# Substitutions in a nanobody against a cis-CaaD-like tautomerase

The target was a tautomerase cis-CaaD-like domain-containing protein from an Acidimicrobiaceae bacterium, possibly one domain of the full protein. Its site combined β-strands with a neighbouring loop, offering exposed backbone and hydrophobic side chains flanked by charged ones.

Target sequence: MPFYHAIVRPEVLAPADREALSKDVTNVHCDVTGAPRTFVHVLYTVDDANRLPDDIDVLYRANIRSGRTTEQKAELTTRLQNATAERTSASASRVAIHIEETEASFVMEGGSLLPEPGSPEEEAWKALDT

Starting nanobody (VHH): QVQLQESGGGLVQAGGSLRLSCTTSGLTINEAVISWFRQAPGEEREFVGAIEYILGDTDYADSVKGRFTISRDNAKNTFYLQMNSLKTEDTAVYYCAASTLLSNYRPEDYDYWGQGTQVTVSS

Backbone model:
């Protein structure tokens, strides 16, 4: 279960474009981590209260499994910034990604424990991507 | 390059107040949190409080809730720790730190640290 909460400045992303951006976010996450696409969730919130500072158009709060490398987290950040800039009016420099890590032992999906990254159980879990 | 520098530590009587400053340079939008930690002699570093860099939400250790407040001054690139109703148990070296992770506030998740400033609370 990765969960990406995109907080978006008004008028930066049309609701009709959420599907395309969600596919891009899903592809980036899965390409970097090897996770199945089926379990990637994207939530959108429009910043109607003007909580974002003036120099930020999109903030992702991402919850991902623990055990991702520093290099993987950096790659996620860069690729999400670029993908978001292609789908919105934001430049990459106005897209922030903040990551929270959750240990797999604290996560259940569909009644089953989420596997540890790199474990034998993870290979069976990845095969669910159908 | 992210740099953090604490100031404002000193000697204060119990029940008193003190404001610490953390002057920053080189922070980017990818830093998720700025936090205060403290370390008493012979003890491990202890989380005090945090401020989320973008939205400004704050969180505090139970031992300091209601007494300590984190704020920021964007024009000065400075974060503050206002410490009120100080107790002798608050005596420690105080550190500010920055991380790219929204974490459980573990010291090992913080990439950048200041040098620390001593706070001594006398009875």
């Amino acid at each position: 279960m990765p969960f990406y909460h995109a907080i978006v400045r008004p008028e930066v992303l049309a609701p009709a474009d959420r599907e395309a951006l969600s596919k891009d976010v899903t592809n980036v996450h899965c390409d970097v981590t090897g996770a199945p696409r089926t379990f990637v969730h994207v939530l959108y919130t429009v910043d109607d209260a003007n909580r974002l500072p003036d120099d930020i158009d999109v903030l992702y709060r991402a919850n991902i499994r623990s055990g991702r490398t520093t290099e993987q987290k950096a790659e996620l950040t860069t690729r999400l910034q670029n993908a978001t800039a292609e789908r919105t009016s934001a430049s990459a420099s106005r897209v922030a990604i903040h990551i929270e890590e959750t240990e797999a032992s604290f996560v259940m999906e569909g009644g089953s424990l989420l596997p540890e990254p790199g474990s034998p159980e993870e290979e069976a879990w990845k095969a669910l991507d159908t | 390059q992210v740099q953090l520098q604490e100031s404002g530590g000193g000697l204060v009587q119990a029940g008193g107040s003190l404001r610490l400053s953390c002057t920053t340079s080189g922070l980017t939008i990818n830093e998720a949190v700025i936090s205060w930690f403290r370390q008493a002699p012979g003890e491990e570093r202890e989380f005090v409080g945090a401020i989320e860099y973008i939205l400004g939400d704050t969180d505090y250790a139970d031992s300091v809730k209601g007494r300590f407040t984190i704020s920021r001054d964007n024009a000065k690139n400075t974060f503050y720790l206002q410490m009120n109703s100080l107790k002798t148990e608050d005596t420690a070296v105080y550190y500010c730190a920055a991380s790219t992770l929204l974490s459980n506030y573990r010291p090992e998740d913080y990439d950048y640290w200041g040098q620390g400033t001593q706070v001594t609370v006398s009875s």

Nothing here was tested experimentally; structures and outcomes alike are model-based predictions. Numbering is sequential along each chain and follows no antibody scheme.

At the start, the nanobody's CDR1 lay against target Ile56, Val95, Ala96 and His98. CDR2 covered the target's loop and Leu59, while binder Glu52 and Asp57 formed salt bridges with target Arg61 and Arg51, respectively. CDR3 ran alongside target His98 to Glu100. This design was the first lead.

## N30Y and I54E

In the N30Y/I54E candidate, predicted recognition of the target was far poorer. Binder Asn30 had only grazed the target, whereas Ile54 had nestled against target Pro53, Ile56, Leu59 and His98. No reliable binding mode emerged afterwards. A carboxylate in that largely nonpolar patch was a plausible cause, though the bulky tyrosine may have contributed.

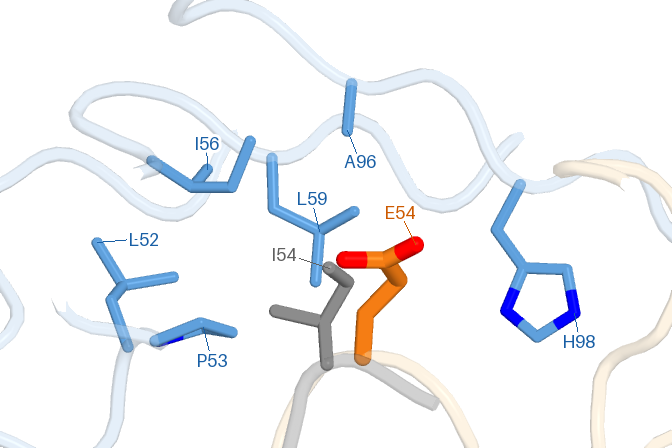
I54E near target Pro53, Ile56, Leu59 and His98, with the old side chain gray, the new one orange and target residues blue. These views use one predicted model apiece and draw its polar contacts as dashes; the text follows the consensus of the predictions, so the two can differ.

## L102G

L102G, applied to the current lead, yielded a far looser predicted binder. Binder Leu102 had rested on target His98 and Glu100 and shared a backbone hydrogen bond with target Ile99. The glycine candidate could not be placed confidently. Glycine can still make that bond, so lost packing or added flexibility was probably responsible.

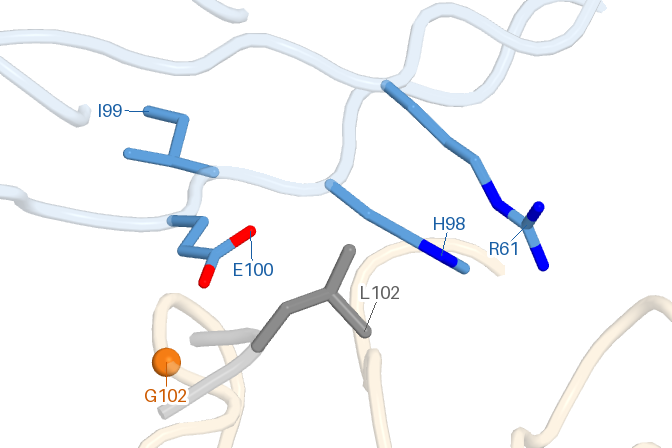
L102G laid onto the earlier design's pose, beside target His98, Ile99 and Glu100.

## L101A

With L101A, the binder's predicted affinity fell sharply. Binder Leu101 had leaned against target Ile99, and the alanine candidate had no dependable placement. A methyl group was presumably too short to preserve that hydrophobic contact.

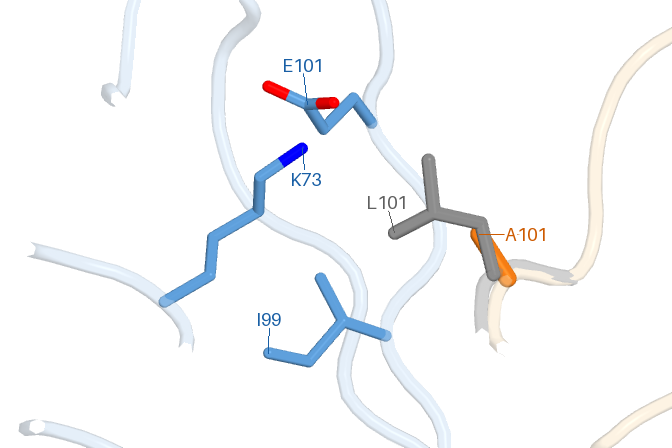
L101A beside target Lys73, Ile99 and Glu101.

## A32I and L55D

All told, the A32I/L55D candidate was predicted to bind far more weakly. Binder Ala32 had touched target His98, and binder Leu55 had lain against target Arg51, Leu52 and Leu59. The new complex was uncertain. Isoleucine may have crowded the histidine, or aspartate may have spoiled nonpolar packing; the effects could not be separated.

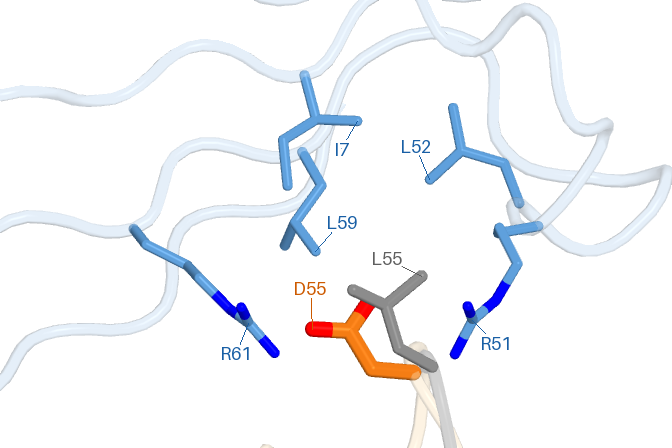
L55D laid onto the earlier design's pose, near target Arg51, Leu52 and Leu59.

## I29L

Computed affinity following I29L turned out lower. Binder Leu29 kept the isoleucine's contacts with target Ile56 and Ala96 and its backbone hydrogen bond to target His98, but lost target Val95. Moving the side-chain branch outward apparently suited this surface less well.

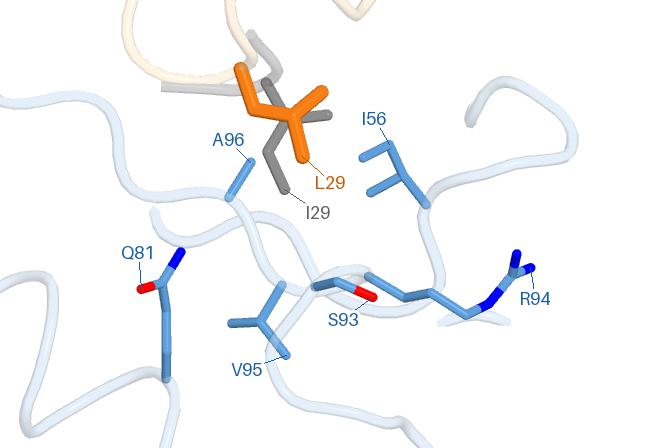
I29L among target Ile56, Val95 and Ala96.

## I29L and D57E

For the I29L/D57E candidate, the modelled interface bound worse. Binder Ile29 had met target Ile56, Val95 and Ala96, and binder Asp57 had paired with target Arg51. No trustworthy structure showed whether the longer glutamate kept that salt bridge. Since I29L was unfavourable alone, the effect of D57E remained unclear.

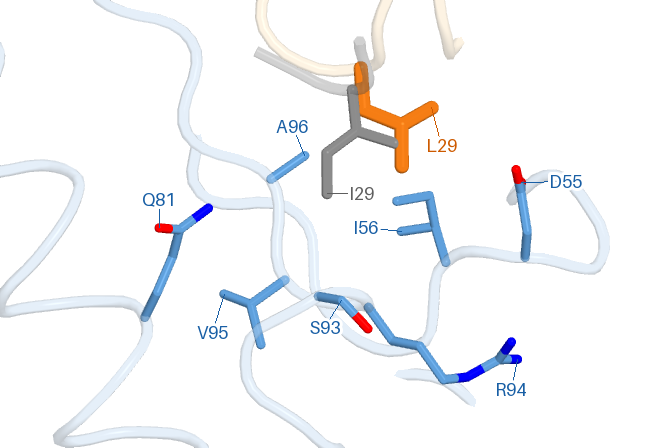
I29L, from the I29L/D57E candidate, near target Ile56, Val95 and Ala96.

## L102V

In the L102V candidate, recognition was predicted to be much poorer. Binder Leu102's packing against target His98 and Glu100 gave way to an ill-defined complex. Valine is also hydrophobic but shorter and β-branched, suggesting that reach and shape mattered here.

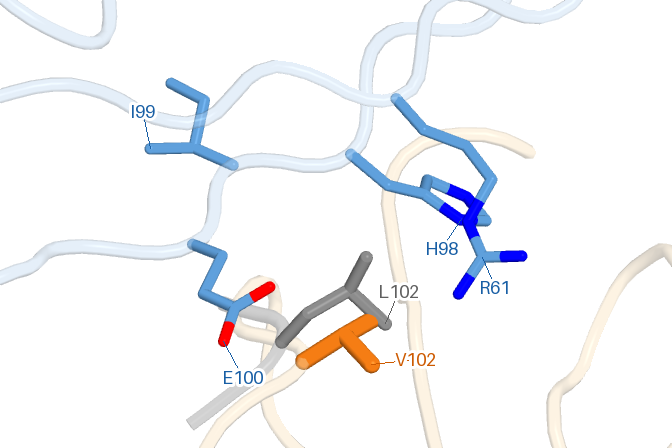
L102V beside target Arg61, His98, Ile99 and Glu100.

## E31D and L101E

E31D and L101E together yielded a looser predicted binder. Binder residue 31 kept its backbone hydrogen bond to target His98. Binder residue 101 left target Ile99 to pack against target Lys73 and form a salt bridge with it, but also approached the target's own Glu101. Repulsion and lost hydrophobic contact may have outweighed the new ion pair, although E31D could have shared the blame.

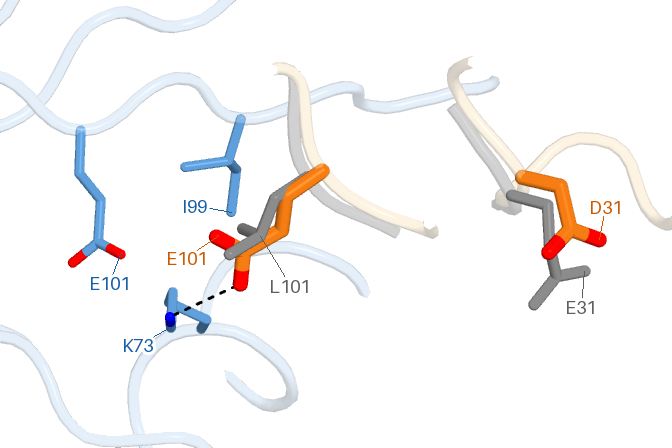
L101E and E31D, with target Lys73, Ile99 and Glu101.

## A32S

On substitution with A32S, expected affinity fell steeply. Binder Ala32's methyl had sat against target His98, and serine left no convincing arrangement. Perhaps this spot had little room and no partner for a buried hydroxyl.

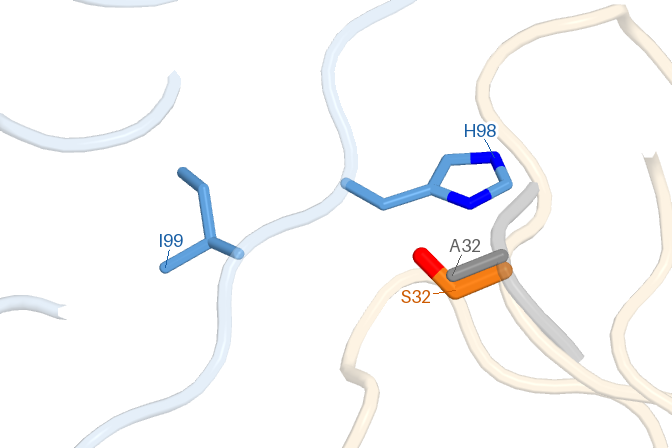
A32S next to target His98 and Ile99.

## A32E and L102F

Overall, the A32E/L102F candidate bound far more weakly in the prediction. Both original binder residues had pressed on target His98, and their replacements could not be positioned reliably. Extra bulk around that histidine was a reasonable suspect, but neither substitution was tried alone.

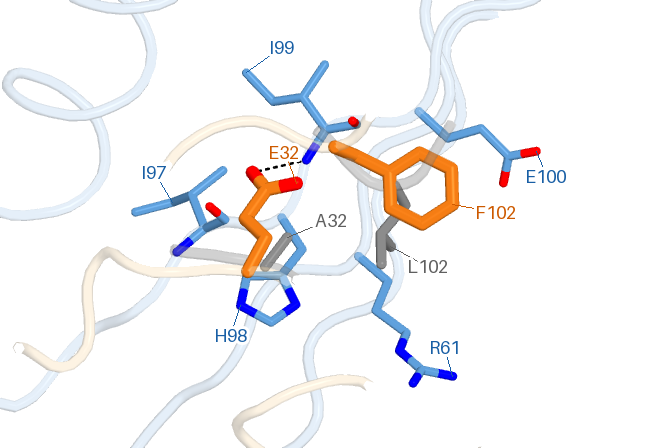
L102F and A32E, with target Arg61, His98, Ile99 and Glu100.

## L55G

Predicted affinity after L55G proved far lower. Glycine removed the binder side chain that had covered target Arg51, Leu52 and Leu59, and no clear binding mode remained. That packing was probably an important support for CDR2.

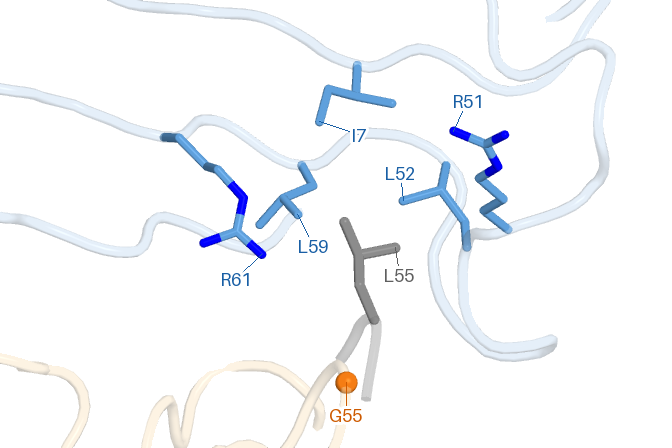
L55G near target Arg51, Leu52 and Leu59.

## E31V and I54L

For the E31V/I54L candidate, the interface was predicted to bind better, and it replaced the starting design as the current lead. Binder Val31 retained the backbone hydrogen bond to target His98. Binder Leu54 kept target Pro53, Ile56 and His98 but gave up Leu59. These contacts did not explain the gain, and neither substitution could be credited alone.

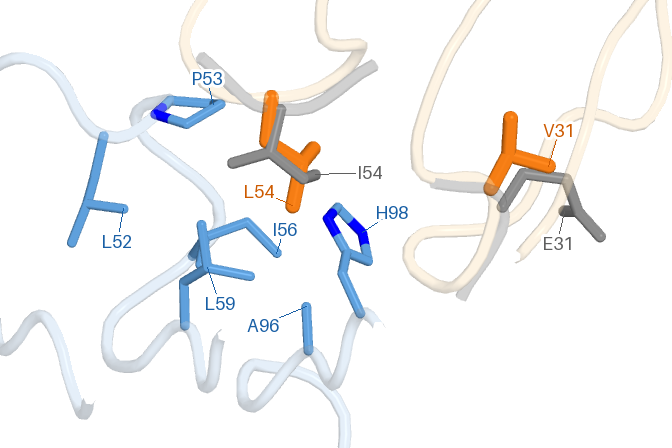
I54L and E31V, with target Pro53, Ile56, Leu59 and His98.

## L55W

In the L55W candidate, modelled recognition was far poorer. In the current lead, binder Leu55 had made a backbone hydrogen bond to target Arg51 while contacting target Arg51, Leu52 and Leu59. Tryptophan left the complex unresolved. Taken with glycine, this suggested a space sized for leucine.

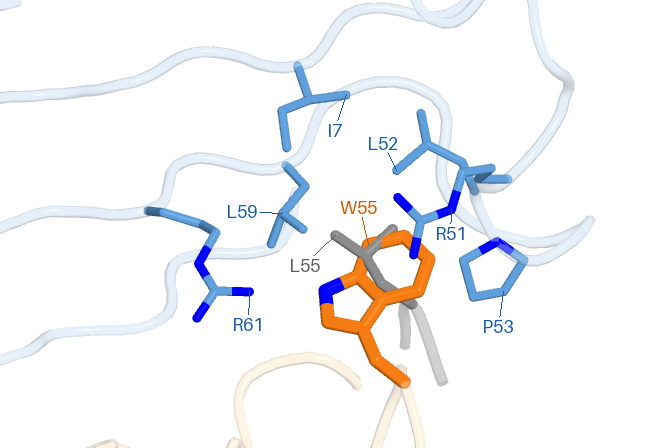
L55W near target Arg51, Leu52, Pro53 and Leu59.

## L54V

L54V, applied to the current lead, gave a much looser predicted binder. Yet binder Val54 kept target Pro53, Ile56 and His98 and regained Leu59, while binder Ile29 picked up target Val95. The contacts did not account for the loss: touching more residues need not mean a better fit.

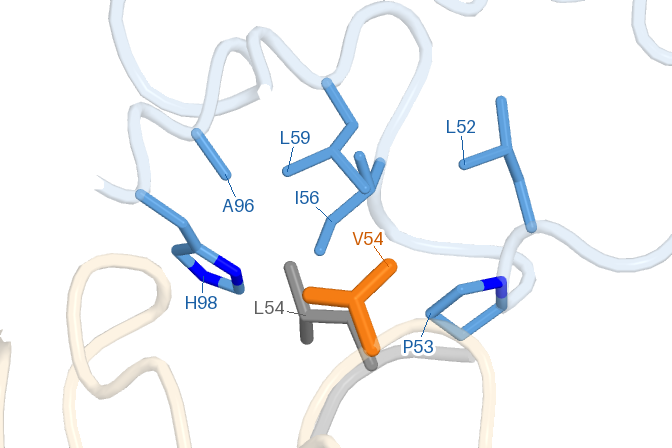
L54V among target Pro53, Ile56, Leu59 and His98.

## V31L

When the binder was modified through V31L, its computed affinity fell. Both residues made the same backbone hydrogen bond to target His98, so the contacts offered no explanation. An effect on CDR1 conformation was possible.

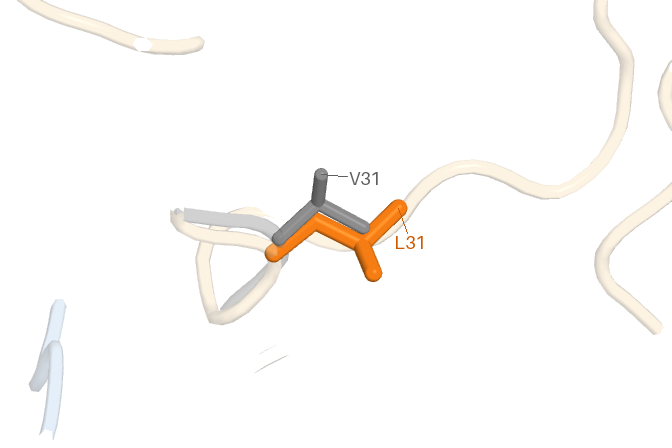
V31L, with no target residue close enough to be drawn.

## L54W

All told, the L54W candidate was expected to bind far more weakly. Binder Leu54 had fitted against target Pro53, Ile56 and His98, whereas the tryptophan candidate found no secure placement. The indole was probably too large for a patch that seemed selective about size in both directions.

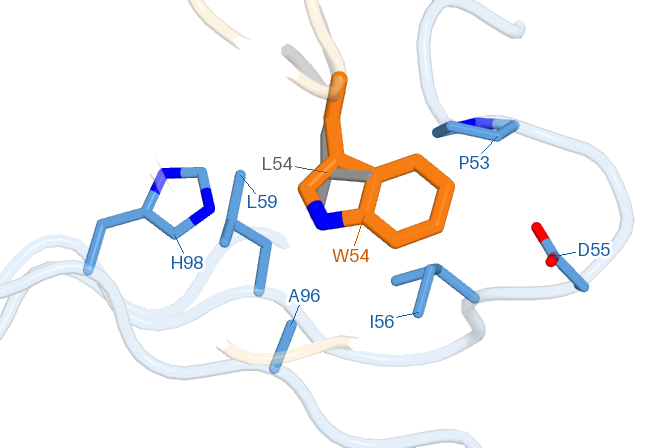
L54W among target Pro53, Ile56, Leu59 and His98.

## N30S

Predicted affinity following N30S turned out higher, and the substitution joined the current lead. Binder Asn30 had brushed target Thr77, Gln81, Ala96, Ile97 and His98; serine merely skimmed His98. The smaller side chain may have spared the cost of partly burying an amide that gained little from its neighbours.

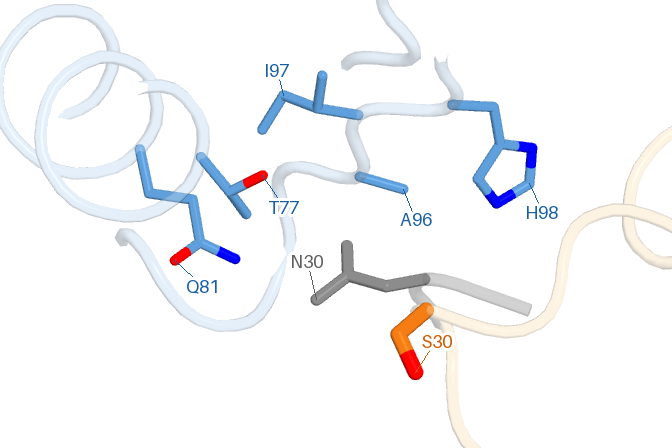
N30S near target Thr77, Gln81, Ala96, Ile97 and His98.

## S103G

For the S103G candidate, the modelled interface bound better, and the substitution was kept. Binder Ser103 had made no consistent target contact, and glycine only grazed target Glu100, while binder Leu55 lost its contact with target Leu52. Direct contacts hardly explained the gain; glycine's backbone freedom may have helped the adjacent Leu102 settle.

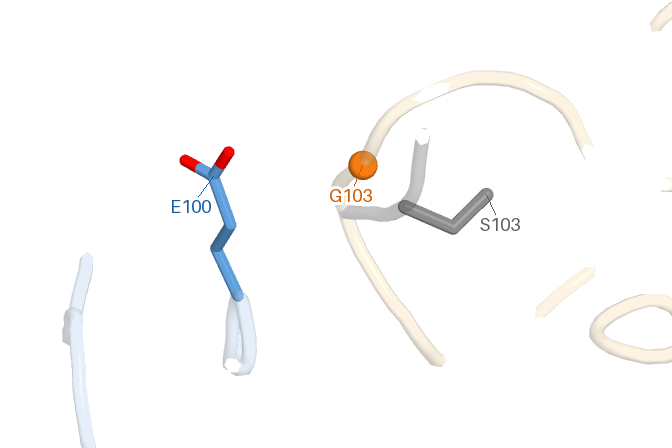
S103G beside target Glu100.

## The design carrying N30S, E31V, I54L and S103G

The best design overall combined these substitutions. It was predicted to bind far better than the starting nanobody, with a confidently modelled interface.

Final sequence: QVQLQESGGGLVQAGGSLRLSCTTSGLTISVAVISWFRQAPGEEREFVGAIEYLLGDTDYADSVKGRFTISRDNAKNTFYLQMNSLKTEDTAVYYCAASTLLGNYRPEDYDYWGQGTQVTVSS

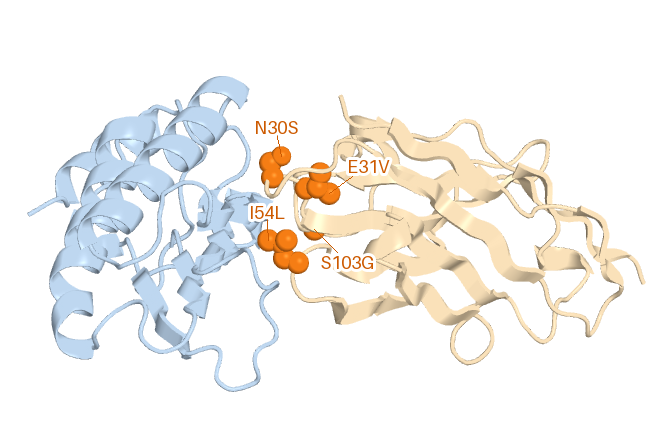
The whole final complex, with the target pale blue, the binder pale orange and side chains that differ from the start as orange spheres.

## What this target wants from a binder

The predictions favoured closely sized aliphatic side chains around target His98, supported by backbone hydrogen bonds from binder residues 29 and 31 to that histidine and from binder residue 102 to target Ile99. In CDR1, that meant Ile29 against target Ile56 and Ala96, and a small Ala32 against the histidine. In CDR3, it meant Leu101 on target Ile99 and Leu102 on target Arg61, His98 and Glu100.

In CDR2, the favoured design placed Leu54 on target Pro53, Ile56 and His98, and Leu55 on target Arg51 and Leu59. Binder Glu52 and Asp57 retained their salt bridges to target Arg61 and Arg51, though their value was never isolated. At the margins, the predictions preferred the binder's small Ser30 and Gly103, while its Val31 and Leu54 earned their place as a pair.

They disfavoured shortening the binder's leucines at 54, 55, 101 or 102, tryptophan at 54 or 55, serine at 32, and leucine at 29 or 31. Acidic residues at the hydrophobic contacts also fared poorly, though always alongside another substitution.